# Sequence Changes in a Nanobody Directed at a DUF6894 Family Protein

The target was a DUF6894 family protein from the bacterium *Roseovarius*, or possibly one domain of it. DUF marks a domain of unknown function.

Target sequence: MAHFYFDVNDGRKRSVDDYGVTYNIKDEAKQAAMRELSLIIRDDLPDGERANYVVTVRDETSTPIYVVMAAVMGESLLEYT

The binding site combined three kinds of surface. A helix contributed Ala33, Arg35, Glu36, Leu37, Leu39, Ile40, Arg42 and Asp43. Strands supplied His3, Phe6, Val8, Val21, Thr22, Tyr23 and Val55, and loops added Lys13, Ser15, Asp17, Tyr19, Gly20 and Asn24. The site therefore offered a greasy patch bordered by charged and polar groups.

The binder was a nanobody, a single antibody domain, numbered here sequentially along the chain.

Starting binder sequence: QVQLVESGGGLVQPGGSLRLSCAASGFTFSLYHMGWFRQDPGKEREFVAALSRDGSATAYADSVKGRFTISRDNAKNTLYLQMNNPKPEDTAVYYCARGKSMLNYGDEESYDYWGQGTQVTVSS

Predicted complex (target, then binder):
């Protein structure tokens, strides 16, 4: 089993993972962070707005070991002048 | 149309056990992470446990770790909370909640649907 802490900053709110997540299948913390972040982005993508996410993974000793960052931005190409 | 219905609450003695169930309908249960929260009257709702959609990842509040077990049966569309060795401070209304990700699992705002709750009372 593996135990990691996943802190999330979405540009509006910073959430600290107080308890951690235990995986019963061998799972790498980076892959878990990326997978779970993709689920948030898929469902919560704001219209016409830049979205920035930072997920910090901490190990069992609360030491940061990985950071996953994602940015989503869109721009209309139909504006003139 | 999404419904979450908790059951199995009641009176339990310290050192006993109780299993809560949450029957899910109106959505594809196996695609969603699930959580249990609880609330005493006059207090804010607090996180108890969360479980990934395939059951491979769990998180527990420190106050229940080692005593409570979250599990799911995707074939029956049911989430469970096994409460072993309950204490008087575990007395609360327990809520089942649907989430989209294990990130922010302890934040009420990350859950989009909630059950009506079931009362658990641990006698002193």
């Amino acid at each position: 089993m593996a135990h990691f802490y996943f802190d999330v900053n979405d540009g509006r709110k910073r959430s600290v993972d107080d308890y951690g997540v235990t995986y019963n299948i061998k799972d790498e913390a980076k892959q878990a962070a990326m997978r779970e972040l993709s689920l948030i982005i898929r469902d919560d993508l704001p219209d016409g707005e830049r979205a920035n996410y930072v997920v910090t993974v901490r190990d069992e000793t609360s030491t940061p070991i990985y950071v996953v960052m994602a940015a989503v931005m869109g721009e209309s190409l139909l504006e003139y002048t | 149309q999404v419904q979450l219905v908790e059951s199995g609450g009641g009176l339990v003695q310290p050192g006993g056990s109780l299993r809560l169930s949450c029957a899910a309908s109106g959505f594809t249960f196996s695609l969603y992470h699930m959580g249990w929260f609880r609330q005493d009257p006059g207090k804010e709702r607090e996180f108890v446990a969360a479980l990934s959609r395939d059951g491979s990842a769990t998180a527990y509040a420190d106050s229940v770790k080692g005593r409570f077990t979250i599990s799911r049966d995707n074939a029956k569309n049911t989430l469970y909370l096994q409460m072993n060795n309950p204490k008087p401070e575990d007395t609360a209304v327990y809520y089942c909640a649907r989430g989209k990700s294990m990130l922010n699992y302890g934040d009420e705002e990350s859950y989009d649907y909630w059950g009506q709750g079931t009362q658990v009372t641990v006698s002193s």

In the starting model, the binder's CDR3 loop covered most of the site. Its Leu103 sat among target residues Phe6, Val8, Glu36, Leu37, Ile40 and Val55, Ser101 bonded to Glu36, and Tyr105 met Asp17, Tyr19, Gly20 and Val21. Binder residues Asp107 and Glu109 formed salt bridges with target Lys13. CDR2 ran beside the strand at target Val21 to Asn24, sharing backbone hydrogen bonds with Thr22 and Asn24.

The structures and the binding changes below are a computational model's predictions; neither was observed in an experiment. Each variant was compared with the best sequence so far, called the parent sequence, and replaced it only if predicted to bind better.

## 1. Asn104Ala

The Asn104Ala form of the binder was predicted to grip the target more tightly, and it became the parent sequence. Position 104 lies in CDR3. The asparagine had rested against target Val8 and hydrogen-bonded to Ser15, whereas the alanine made only marginal contact with either. Binder Asp107 gained a hydrogen bond to Ser15. A plausible inference is that this neighbor made up for the lost polar contact, leaving a small side chain sufficient at 104.

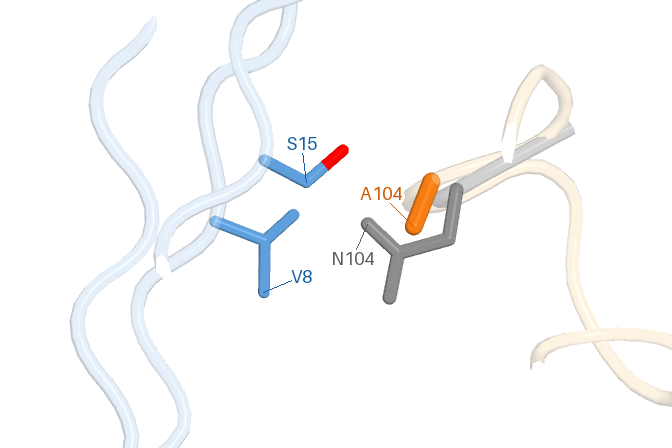
Close-up of Asn104Ala with target residues Val8 and Ser15; the old side chain is gray, the new one orange and the target's residues blue. Here and below, any dashes link polar atoms that lie close in one sampled model; the text goes by what most predictions agree on, which may be fewer bonds.

## 2. Tyr105Asn

Our model estimated that Tyr105Asn greatly diminished binding, so the parent sequence was kept. Tyr105, in CDR3, had hydrogen-bonded to target Asp17 and to the backbone of Tyr19 and Gly20 while packing against Asp17 and Val21. Asparagine kept only slight contact with Tyr19, Gly20 and Val21. Elsewhere, binder Asp62 lost its packing on Tyr19, Leu103 its packing on Leu37, and Asp107 its bond to Ser15. The likely reason is size: asparagine is polar but lacks the broad aromatic ring that had filled this spot.

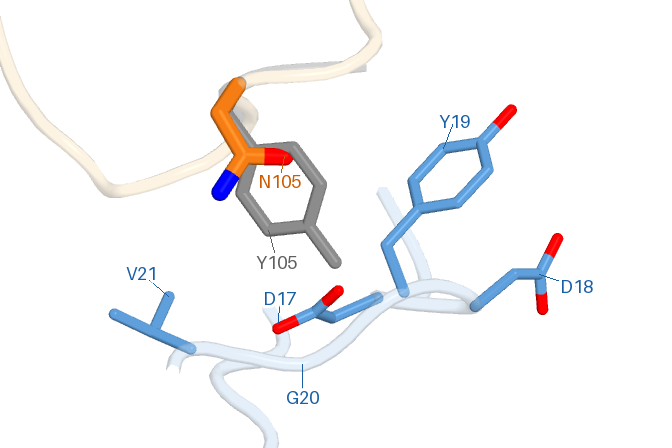
Close-up of Tyr105Asn with target residues Asp17, Asp18, Tyr19, Gly20 and Val21.

## 3. Ala57Ser

There was reason to expect, from the model, that Ala57Ser makes binding to the target much weaker; the parent sequence stayed in place. Ala57 is a CDR2 residue that had packed against the target's Tyr23. The serine could not be placed with confidence, so no replacement contact could be assigned. Serine adds a polar hydroxyl where a small nonpolar group had met an aromatic residue, which may have suited the spot poorly. The contacts alone do not account for so large an effect from so small a swap.

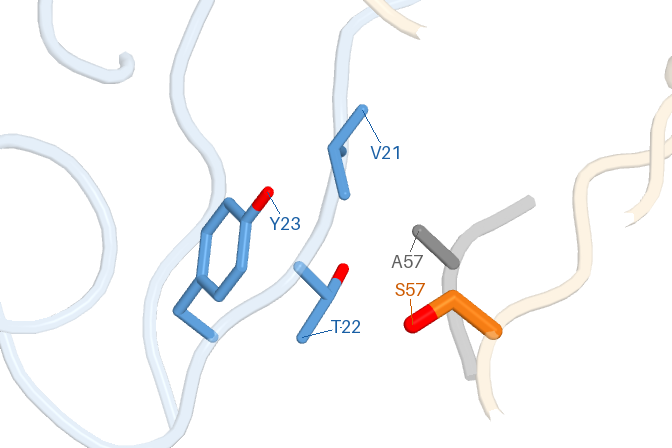
Close-up of Ala57Ser with target residues Val21, Thr22 and Tyr23.

## 4. Asp107Gly

Asp107Gly yielded a binder that, compared to the parent sequence, was predicted to grip the target far less firmly. It was not carried forward. In CDR3, Asp107 had paired its negative charge with target Lys13 and hydrogen-bonded to Ser15. Glycine has no side chain to do either, and its position was uncertain in the model. Losing these contacts probably contributed, though this swap removed charge and bulk together and could not show which mattered.

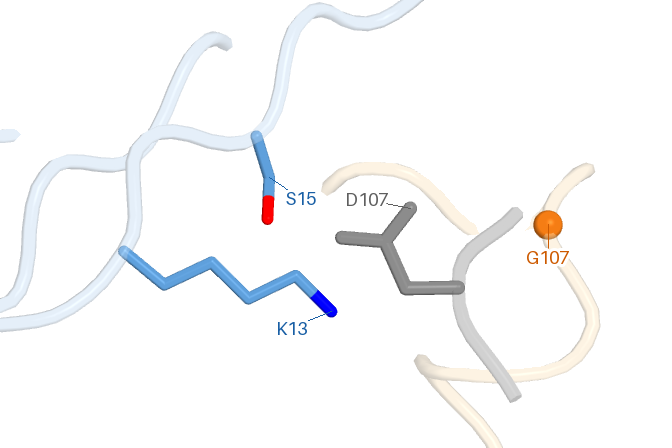
Close-up of Asp107Gly with target residues Lys13 and Ser15.

## 5. Ser52Asn

On this prediction, Ser52Asn would make binding no different, and the parent sequence was retained. Position 52 belongs to CDR2, but neither the serine nor the asparagine made a lasting contact with the target. Exchanging one polar side chain for a somewhat larger one away from the interface would be expected to matter little.

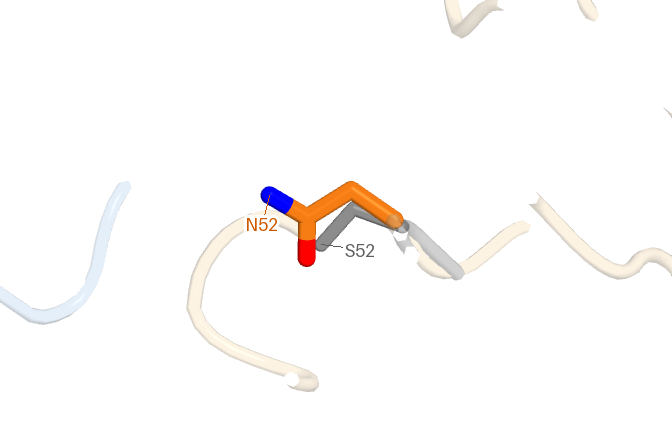
Close-up of Ser52Asn, with no target residue close enough to be drawn.

## 6. Ser101Asp, Ala104Asp and Asp107Gly

Predicted binding with Ser101Asp, Ala104Asp and Asp107Gly combined worsened markedly, and the parent sequence stood. All three swaps fell in CDR3. Ser101 had hydrogen-bonded to both the side chain and the backbone of target Glu36 and packed on Ile40; Ala104 had lightly approached Val8 and Ser15; Asp107 had held Lys13 and Ser15. None of the new residues was placed confidently. An aspartate at 101 would bring negative charge toward negative Glu36, a likely handicap, but the combination does not reveal how much each swap cost.

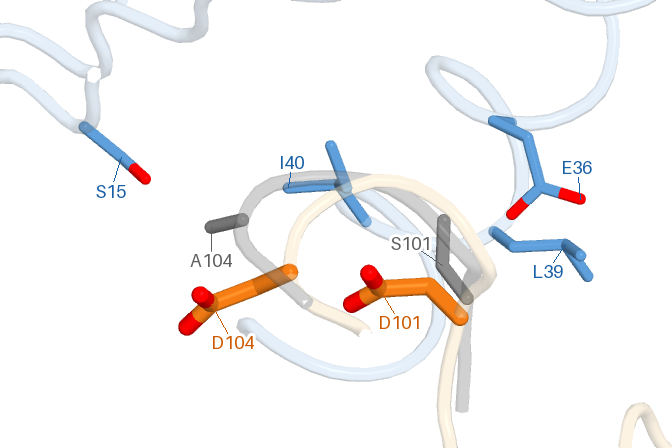
Close-up of Ser101Asp and Ala104Asp with target residues Ser15, Glu36, Leu39 and Ile40.

## 7. Asp107Leu

The Asp107Leu form of the binder was predicted to grip the target just as tightly, so the parent sequence did not change. The leucine gave up the aspartate's salt bridge with target Lys13 and hydrogen bond to Ser15, but packed against Ser15 instead. Since glycine at this position had fared far worse, a reasonable inference is that a side chain with some bulk can serve here even without a charge.

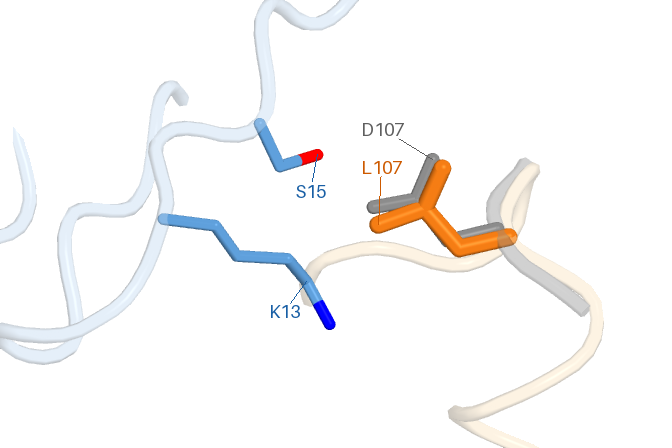
Close-up of Asp107Leu with target residues Lys13 and Ser15.

## 8. Thr58Asn, Lys100Arg and Tyr105Phe

Our model estimated that Thr58Asn, Lys100Arg and Tyr105Phe together diminished binding, and the parent sequence was kept. In CDR2, residue 58 preserved its backbone-to-backbone hydrogen bond with target Thr22. In CDR3, Lys100 had packed on Asp43 and formed a salt bridge with Asp44; arginine packed on and paired with Asp43, but also lay near the like-charged Arg42. Phenylalanine at 105 still packed on Asp17, Tyr19 and Val21 but lost all of tyrosine's hydrogen bonds. Binder Asp62 also lost its packing on Tyr19. The missing hydroxyl at 105 may have contributed, but the three effects cannot be separated.

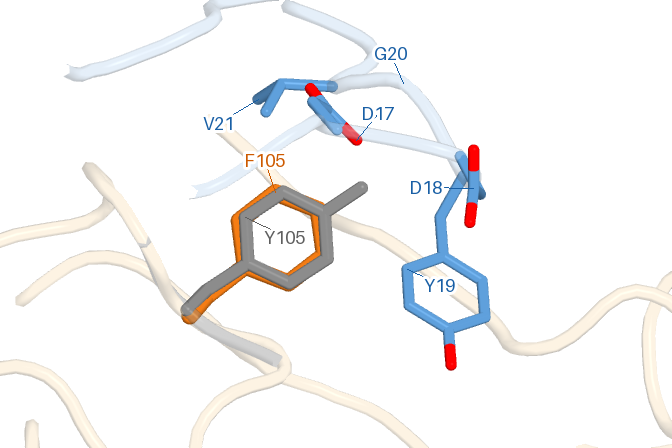
Close-up of Tyr105Phe with target residues Asp17, Asp18, Tyr19, Gly20 and Val21.

## 9. Tyr32Glu, Gly99Leu and Lys100Pro

There was reason to expect, on the model's estimate, that Tyr32Glu, Gly99Leu and Lys100Pro together make binding to the target stronger. The triple variant became the new parent sequence. Position 32, in CDR1, and position 99, in CDR3, made no lasting target contact before or after. Proline at 100 only grazed Glu36, Leu39, Arg42 and Asp43, giving up lysine's packing on Asp43 and salt bridge with Asp44. Binder Met102 also stopped packing on Val21, Asp107 lost its bond to Ser15, and Arg53 no longer lay near the like-charged Arg42. These contacts do not explain the gain, and no single swap can be credited with it.

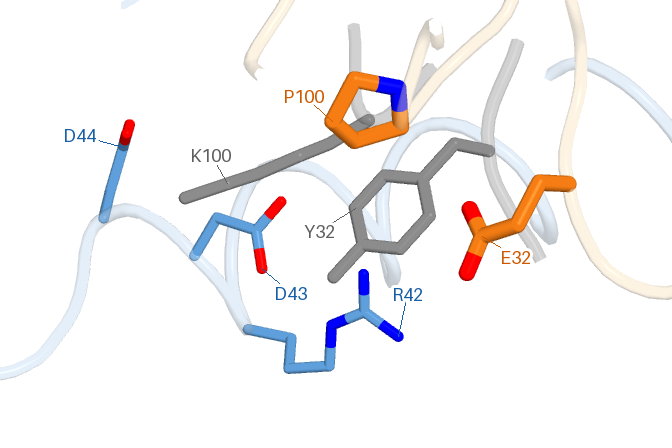
Close-up of Lys100Pro and Tyr32Glu with target residues Arg42, Asp43 and Asp44.

## 10. Leu103Ala

Leu103Ala yielded a binder that, compared to the parent sequence, was predicted to grip the target far less firmly, and it was set aside. Leu103, in CDR3, had packed against target Phe6, Val8, Glu36, Leu37, Ile40 and Val55. The alanine had no confidently modeled position. Alanine is nonpolar too, so the probable loss was size: it is too short to fill the space leucine had occupied.

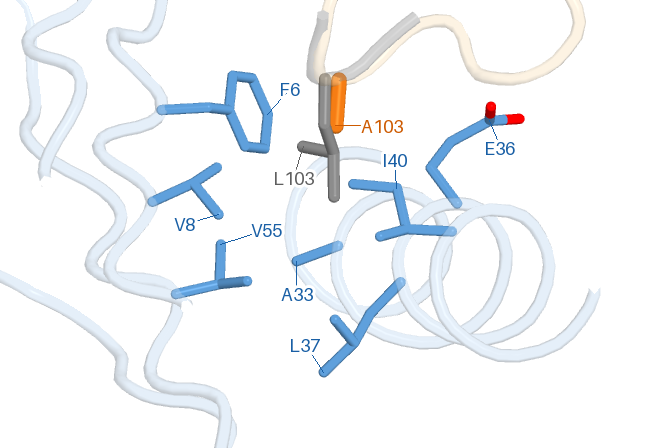
Close-up of Leu103Ala, with the variant laid onto the earlier design's pose, and target residues Phe6, Val8, Ala33, Glu36, Leu37, Ile40 and Val55.

## 11. Gly106Ser

On this prediction, Gly106Ser would make binding stronger, and the variant became the parent sequence. Glycine 106, in CDR3, had made no lasting contact, while serine packed against target Tyr19. Nearby, binder Asp107 regained its hydrogen bond to Ser15 and Glu109 its salt bridge with Lys13. The added side chain probably helped by giving the loop something to rest on Tyr19, alongside the recovered polar contacts.

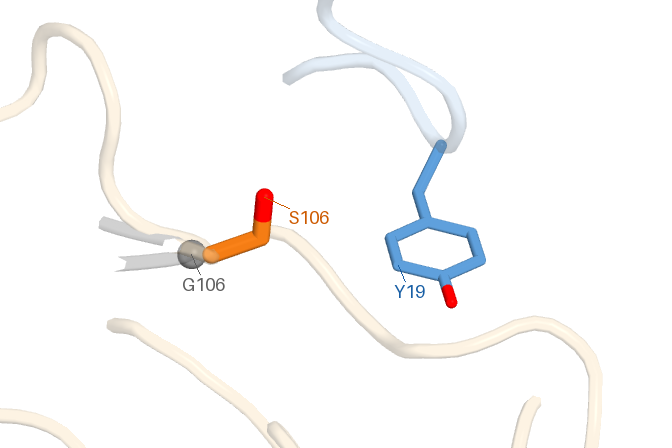
Close-up of Gly106Ser with target residue Tyr19.

## 12. Ser56Met, Ala59Ser and Pro100Leu

Predicted binding with Ser56Met, Ala59Ser and Pro100Leu combined worsened, leaving the parent sequence unchanged. In CDR2, Met56 kept the backbone-to-backbone bond with target Asn24 and added packing on Asn24 and Ile25. Ser59 still packed on Val21 and gained a hydrogen bond to the backbone of Gly20. Leu100, in CDR3, touched Leu39 and Asp43 only lightly, much as proline had. Tyr105 gained a bond to the backbone of Tyr19, but Ser106 lost its packing there, Asp107 its bond to Ser15 and Glu109 its salt bridge with Lys13. Those CDR3 losses may outweigh the local gains, though no one swap can be blamed.

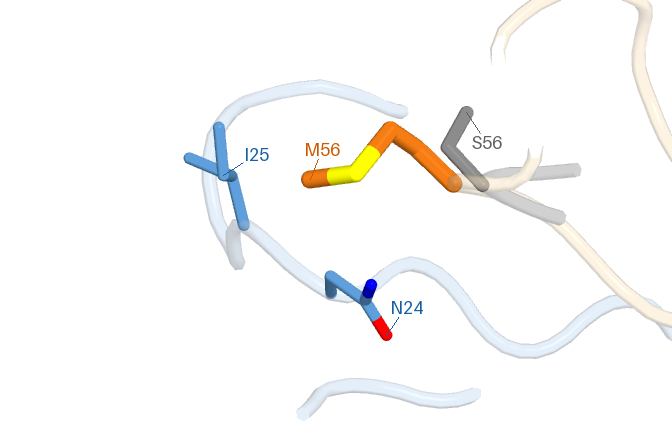
Close-up of Ser56Met with target residues Asn24 and Ile25.

## 13. Leu103Phe

The Leu103Phe form of the binder was predicted to grip the target less tightly, and the parent sequence was retained. Phenylalanine kept every target contact leucine had made and added Ala33. Binder Met102 also gained packing on Val21, while Asp107 lost its bond to Ser15. More contact did not mean better predicted binding; the larger, rigid ring may simply have suited this space less well than leucine.

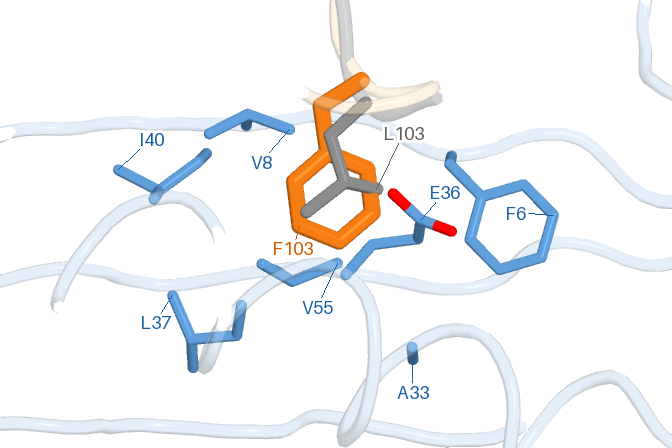
Close-up of Leu103Phe with target residues Phe6, Val8, Ala33, Glu36, Leu37, Ile40 and Val55.

## 14. Thr58Ser

Our model estimated that Thr58Ser did not change binding, so the parent sequence stayed. At this CDR2 position, both residues shared the same backbone-to-backbone hydrogen bond with target Thr22. That contact does not depend on the side chain, which plausibly explains why losing a methyl group made no difference.

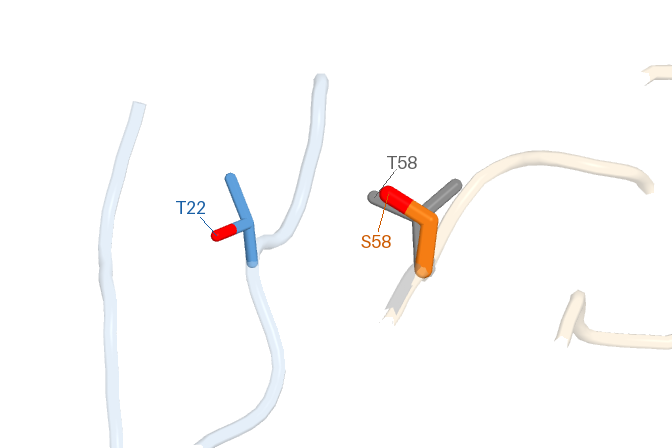
Close-up of Thr58Ser with target residue Thr22.

## 15. Gly55His

There was reason to expect, from the prediction, that Gly55His makes binding to the target neither stronger nor weaker. The parent sequence was kept. Glycine 55, in CDR2, had only brushed target Asn24; with histidine, the binder's backbone hydrogen-bonded to Asn24. The large new side chain itself made no recorded contact, consistent with its small effect.

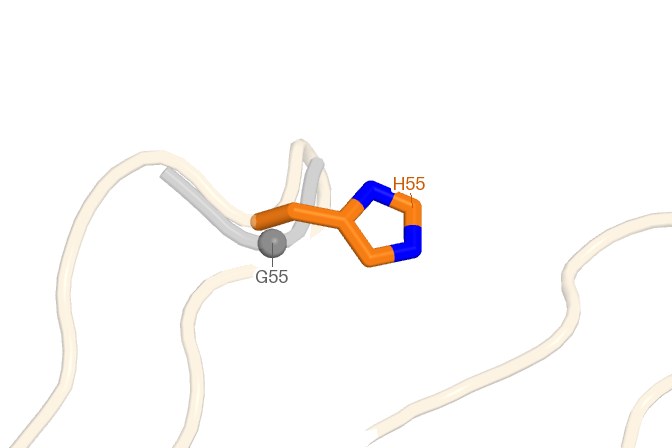
Close-up of Gly55His, with no target residue close enough to be drawn.

## 16. Tyr105Arg

Tyr105Arg yielded a binder that, compared to the parent sequence, was predicted to grip the target far less firmly, and it was not adopted. Arginine replaced tyrosine's hydrogen bond to target Asp17 with a salt bridge, and kept both the bond to Gly20's backbone and the packing on Val21. It lost the packing on Asp17, while binder Asp107 lost its bond to Ser15 and Glu109 its salt bridge with Lys13. The likely inference is that opposite charge could not stand in for an aromatic ring here.

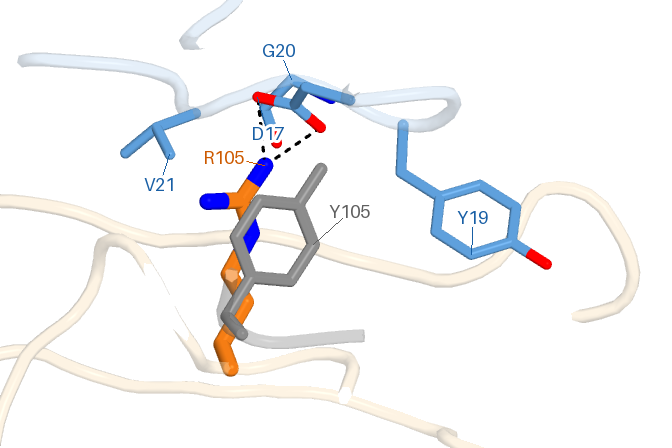
Close-up of Tyr105Arg with target residues Asp17, Tyr19, Gly20 and Val21.

## 17. Arg53Tyr

On this prediction, Arg53Tyr would make binding no different, and the parent sequence remained. The CDR2 arginine had lain near target Arg35, a pairing of like charges. Tyrosine removed that mismatch but made no lasting contact of its own. The repulsion was probably too weak for its removal to matter.

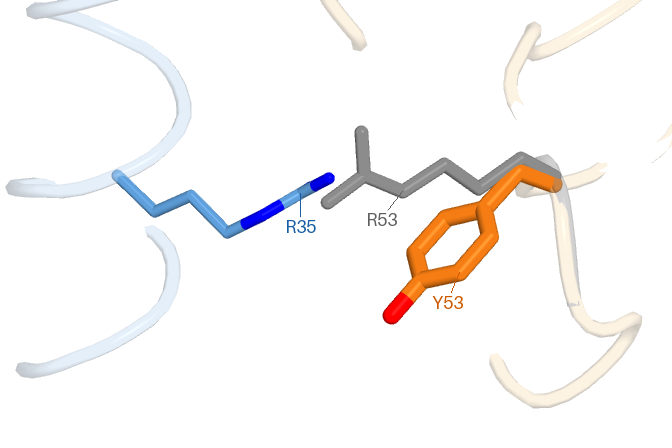
Close-up of Arg53Tyr with target residue Arg35.

## 18. Ser101Gly

Predicted binding with Ser101Gly worsened sharply, so the parent sequence was not replaced. Ser101 had hydrogen-bonded to the side chain and backbone of target Glu36 and packed on Ile40; glycine barely reached Glu36. Binder His33 also lost its packing on Glu36, and Leu103 its packing on Leu37 and Ile40. Losing the hydroxyl is the probable root, since glycine has no side chain to bond with Glu36.

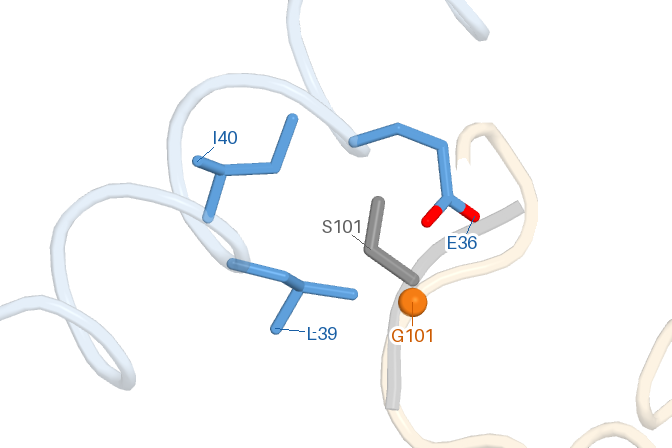
Close-up of Ser101Gly with target residues Glu36, Leu39 and Ile40.

## Final sequence

The best design overall was the parent sequence established with Gly106Ser. It also carried Asn104Ala, Tyr32Glu, Gly99Leu and Lys100Pro, and was predicted to bind far better than the starting binder.

Final binder sequence: QVQLVESGGGLVQPGGSLRLSCAASGFTFSLEHMGWFRQDPGKEREFVAALSRDGSATAYADSVKGRFTISRDNAKNTLYLQMNNPKPEDTAVYYCARLPSMLAYSDEESYDYWGQGTQVTVSS

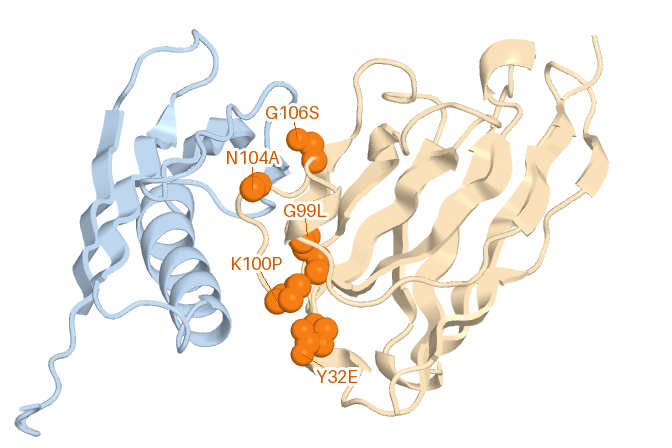
The whole final complex, with the target pale blue, the binder pale orange and the side chains that differ from the start as orange spheres.

## What this target wants from a binder

The predictions favor a CDR3 built around three anchors. Position 103 needs a mid-sized greasy side chain for the patch around Phe6, Val8, Leu37, Ile40 and Val55: leucine was preferred to both alanine and phenylalanine. Position 101 needs a small hydrogen-bonding side chain for Glu36. Glycine was costly there, and aspartate is best avoided, although it was tried only in combination. Position 105 favors tyrosine, which joins an aromatic ring to hydrogen bonds near Asp17 and Gly20. Asparagine and arginine fell far short, and phenylalanine appeared in a weaker combination.

Around these anchors, small residues suited positions 104 and 106, as alanine and serine respectively. Position 107 tolerated aspartate or leucine but not glycine, so filling space near Ser15 seems to matter more than pairing with Lys13. The combined change at 32, 99 and 100 was favorable, but its source remains unknown.

In CDR2, alanine at 57 is worth keeping against Tyr23. Position 58 accepted serine, consistent with a contact made through the backbone, and positions 52, 53 and 55 had room for change with little predicted effect. The broader caution is to avoid trimming the CDR3 anchors, and not to assume that an added contact or a new salt bridge will repay the loss of a well-fitted side chain.